Fitting a nanobody to a DUF3047 domain-containing protein

A surface built largely from beta strands, with acidic, basic and polar side chains mixed among valines and tryptophans, poses an awkward chemical problem. A binder has to cover the nonpolar parts while offering partners to any polar groups it takes away from water. That was the task for a 112-residue nanobody directed at a DUF3047 domain-containing protein from unclassified Elusimicrobiota. All structures here were computed, and each effect reflects how a prediction model rated the interface, with nothing measured.

The target sequence: MFLLMGAMSGLLFFPPAKASAQNMTLLPSAPVLEPGGLPKGWEPLTFRKIKRHTVYEWSGQDRAVHAVSSASASGLIYRLDRDVATAPVLRWRWRVSHTIAKGNEKSKAGDDYAARVYVTFKYDPAKAGGGTRFKYGLVKKLYGEYPPHSGINYIWANRLPKGESTPNAYTDRLKMVAVRSGDAEAGRWVAEERNILEDYRKLYNEEPPPLAGIAIMTDTDNTGSQAEAWYADIELRATP

The starting nanobody: EVQLVESGGGLVQAGGSLRLSCVASGIDPDDFIMAWYRQPPGNERDWVATINNDGTSYADSVKGRFTVSRDNAKNTLYLQMNSLEPEDTATYYCWDALNRIWGQGTLVTVSS

Numbering runs sequentially along each chain and follows no antibody scheme. At the start, the nanobody's CDR1 met target R52, V68, S70 and Q226, its CDR2 met R95, Q226 and E228, and its CDR3 met V55, E57, V68 and S70. Framework residues 44 to 47 ran alongside target W58 to Q61.

The first candidate, R100W in CDR3, decreased predicted affinity sharply. The arginine had rested against target V55, whereas the tryptophan variant could not be placed reliably. A rigid indole may fit poorly where a flexible, charged chain had lain. The starting design remained the parent sequence.

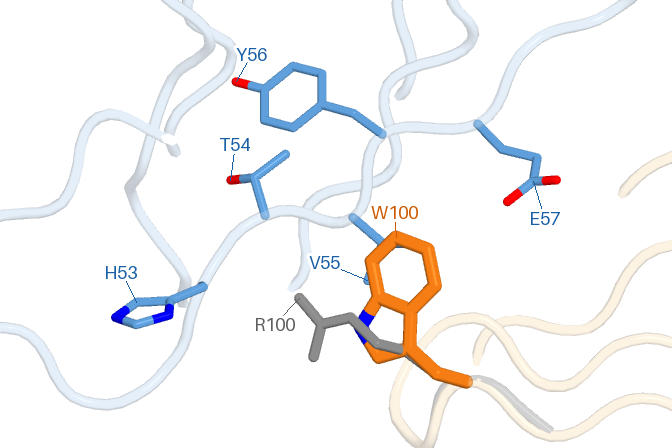
R100W laid onto the parent pose, with the old side chain gray, the new one orange, and target H53 through E57 blue. Here and below, any dashes link polar atoms that lie close in one sampled model; the text goes by what most predictions agree on, which may be fewer bonds.

With N53L in CDR2, predicted affinity increased. Asparagine had hydrogen bonded to target Q226 through both backbone and side chain. Leucine kept the backbone bond and the packing but gave up the side-chain bond, and neighbouring binder N52 lost its contact with Q226. Perhaps nonpolar contact with the glutamine was worth more than a hydrogen bond competing with water. N53L entered the parent sequence.

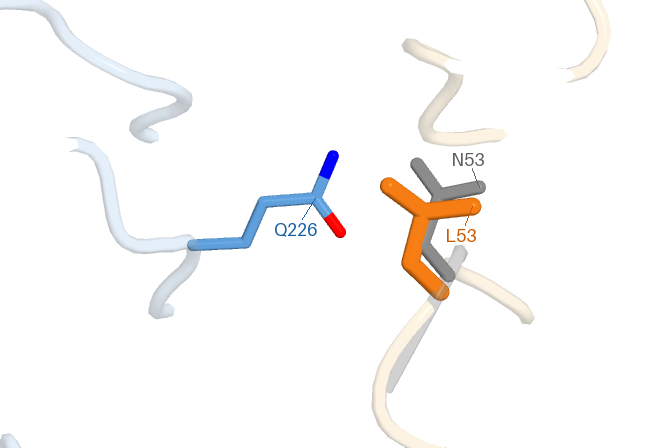
N53L beside target Q226.

L53F, at the same position, brought a large decrease in predicted affinity. Leucine's packing and backbone bond to target Q226 gave way to an uncertain binding arrangement. Both residues are hydrophobic, so the ring's size or shape was a plausible cause.

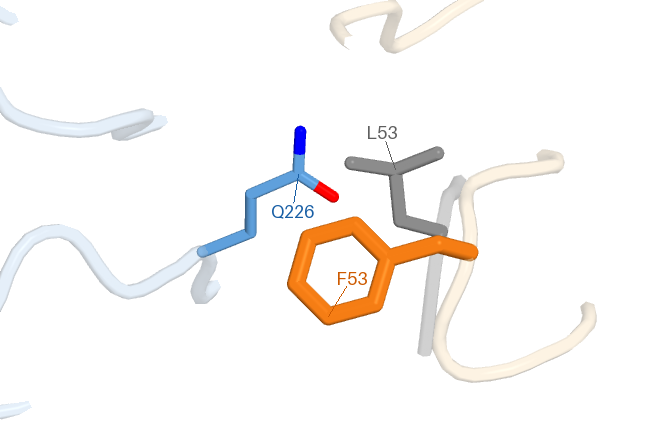
L53F with target Q226.

Predicted affinity also fell steeply with L53Q, and no dependable model showed whether the contacts with target Q226 survived. Leucine stayed. Its advantage over two amides and an aromatic suggested a preference for a medium-sized aliphatic side chain.

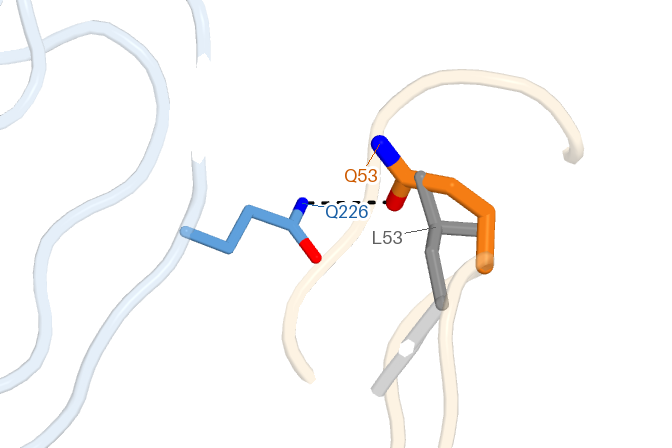
L53Q next to target Q226.

The CDR3 replacement A97V greatly decreased predicted affinity. Alanine had sat against target V68, and with valine the nanobody's placement became doubtful. There may have been no room for a branched side chain.

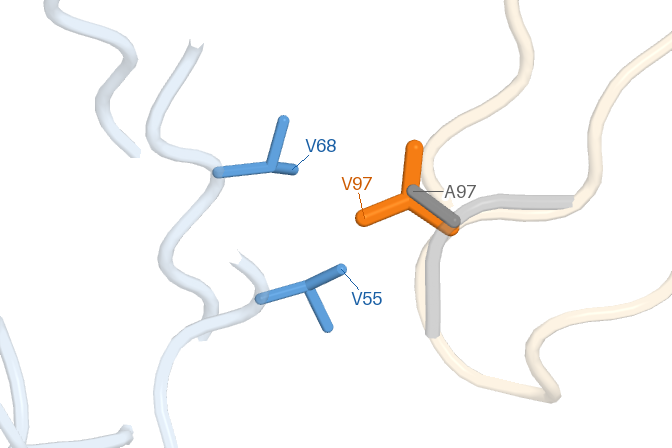
A97V superimposed on the parent pose, with target V55 and V68.

One position along, L98V lowered predicted affinity by a wide margin. Leucine had touched target S70, while the variant yielded no trustworthy complex. The shorter, beta-branched valine might have fallen short of the serine or altered the loop. Neither valine replacement was kept.

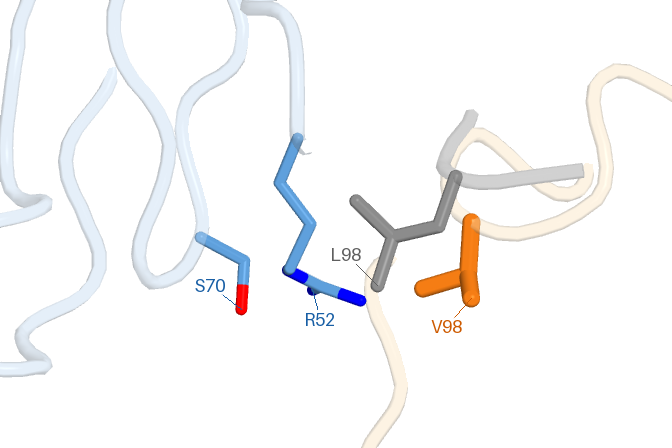
L98V in the parent pose, near target R52 and S70.

Back in CDR2, D54A caused a steep decrease in predicted affinity. Aspartate had only grazed target H98 and Q226, yet the alanine variant had no convincing placement. Such faint contacts did not explain so large a loss.

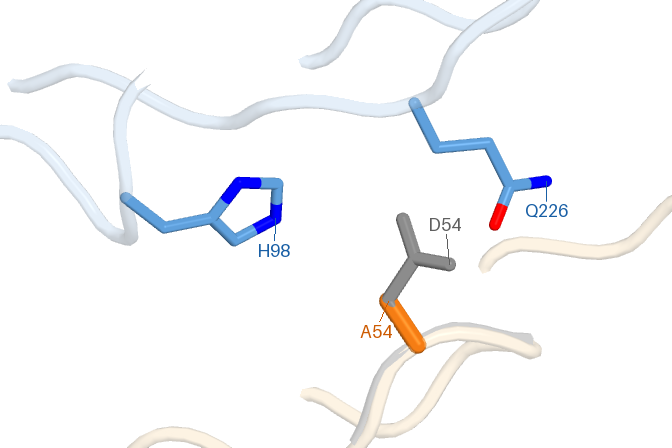
D54A overlaid on the parent pose, with target H98 and Q226.

The candidate D54Y likewise showed a large drop in predicted affinity. It gave no reliable structure in which to compare the ring with aspartate's marginal contacts to target H98 and Q226. Since a smaller and a larger neutral residue both fared badly, the lost charge was a possible common cause. The parent sequence was unchanged.

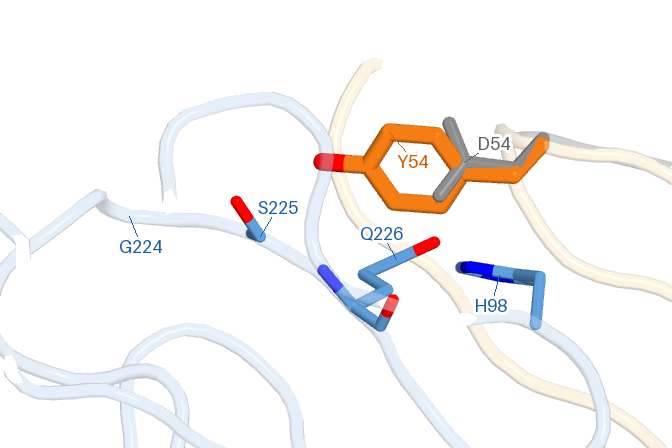
D54Y laid onto the parent pose, near target H98, G224, S225 and Q226.

D54E increased predicted affinity. Longer by a methylene, glutamate settled against target H98 and Q226, which aspartate had hardly reached, and hydrogen bonded to the Q226 backbone. Extending the reach while keeping the carboxylate probably accounted for the gain. The parent sequence became N53L+D54E.

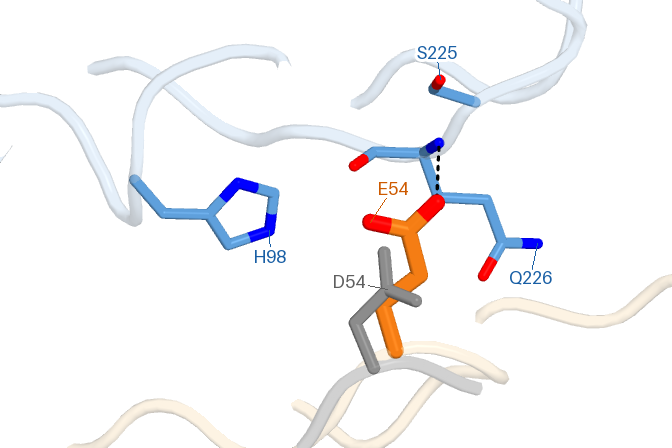
D54E with target H98, S225 and Q226.

Next came G55Y in CDR2, for which predicted affinity decreased heavily. Glycine had made no consistent contact, whereas tyrosine lay against target H98, Q226, A227 and E228 and hydrogen bonded to E228. However, CDR1 lost the hydrogen bond from binder D31 to target S70, the backbone bond from binder F32 to target Q226, and the packing of binder I33 against that glutamine. The local gains apparently cost the neighbouring loop too much, and glycine was retained.

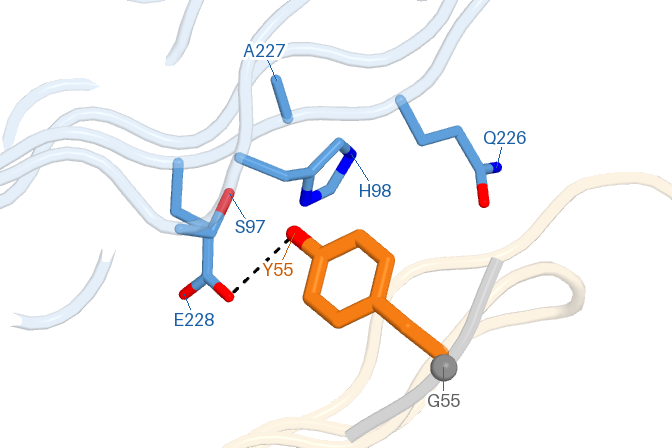
G55Y among target S97, H98, Q226, A227 and E228.

In CDR1, I33F produced an increase in predicted affinity. Isoleucine had contacted target V68, S70 and Q226. Phenylalanine let go of S70, kept the others and extended to A227 and E228. Its flat ring seemed better able to span these strands, and the parent sequence became I33F+N53L+D54E.

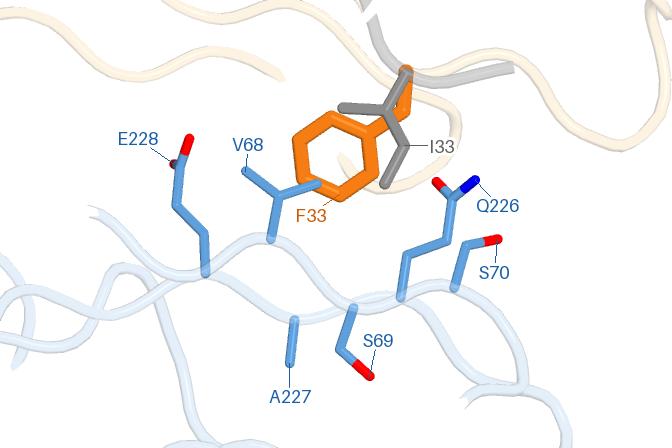
I33F with target V68 to S70 and Q226 to E228.

The CDR2 replacement E54Q sharply decreased predicted affinity and was discarded. Glutamate had packed against both target H98 and Q226, while glutamine held only Q226. A new salt bridge between binder R100 and target E57 did not make up the difference. Because the two side chains are nearly the same size, this strengthened the case for a negative charge at binder position 54.

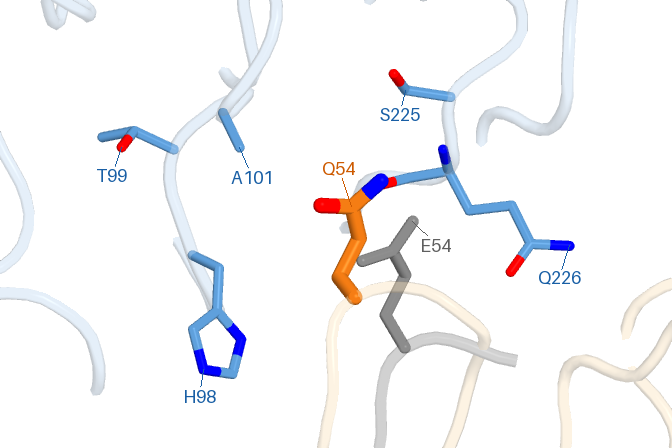
E54Q near target H98, T99, A101, S225 and Q226.

For T50N, also in CDR2, the decrease in predicted affinity was large. Threonine had both leaned on and hydrogen bonded to target E228, and the asparagine variant could not be positioned with confidence. An amide can donate hydrogen bonds too, but probably lacked the geometry of the short hydroxyl. Threonine stayed.

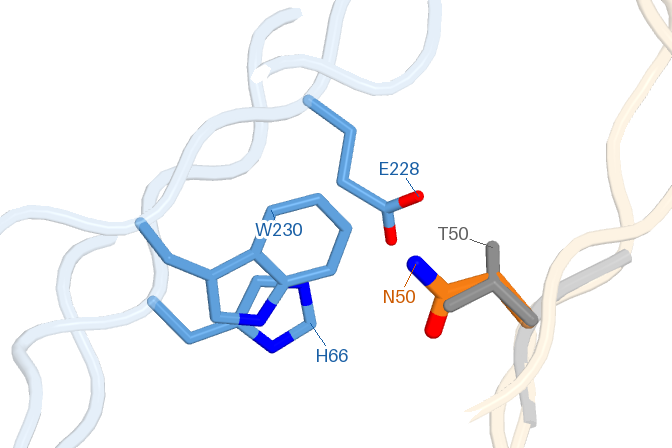
T50N placed on the parent pose, with target H66, E228 and W230.

F33Y in CDR1 left predicted affinity far below that of the parent sequence. Phenylalanine had covered target V68 and Q226 to E228, but adding a hydroxyl left the binding mode unresolved. That group may have clashed or been buried without a partner, and phenylalanine was kept.

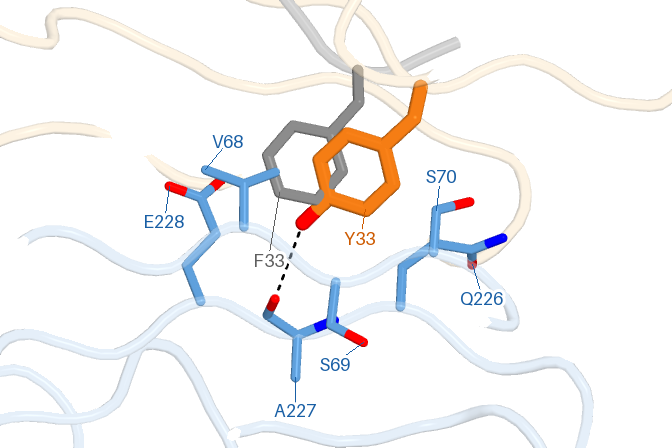
F33Y beside target V68 to S70 and Q226 to E228.

The best design overall was I33F+N53L+D54E, with a confidently modelled interface and a large increase in predicted affinity over the start.

Its sequence: EVQLVESGGGLVQAGGSLRLSCVASGIDPDDFFMAWYRQPPGNERDWVATINLEGTSYADSVKGRFTVSRDNAKNTLYLQMNSLEPEDTATYYCWDALNRIWGQGTLVTVSS

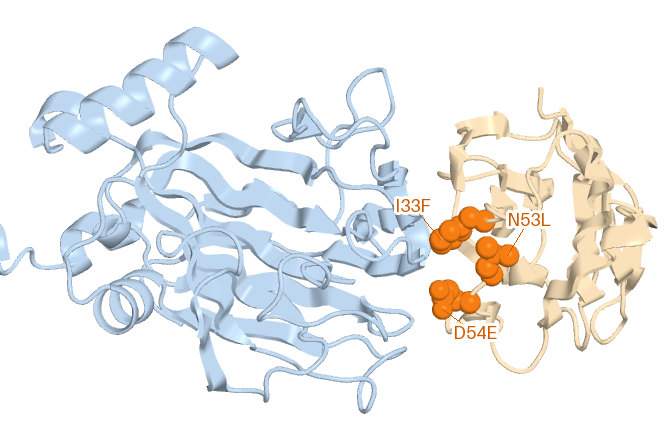
The whole final complex, with the target pale blue, the nanobody pale orange, and the I33F, N53L and D54E side chains as orange spheres.

The predictions favored a binder that gathered CDR1 and CDR2 around target Q226 to E228. That meant a nonpolar aromatic ring at binder position 33, a medium aliphatic chain at 53, a long acidic chain reaching target H98 from 54, and hydroxyls at 50 and 57 for target E228. The best design also kept contacts that were never varied, including the salt bridge from binder D31 to target R52, binder W47 against target H66, R95 and W230, and binder W95 against target V55, E57 and V68.

On the binder, the predictions argued against extra bulk at G55, A97 and R100, a shorter chain at L98, neutral residues at 54, amides at 50 or 53, a ring at 53, and a hydroxyl on the ring at 33. Most of those losses came without a reliable structure, so the preferences were clearer than their causes.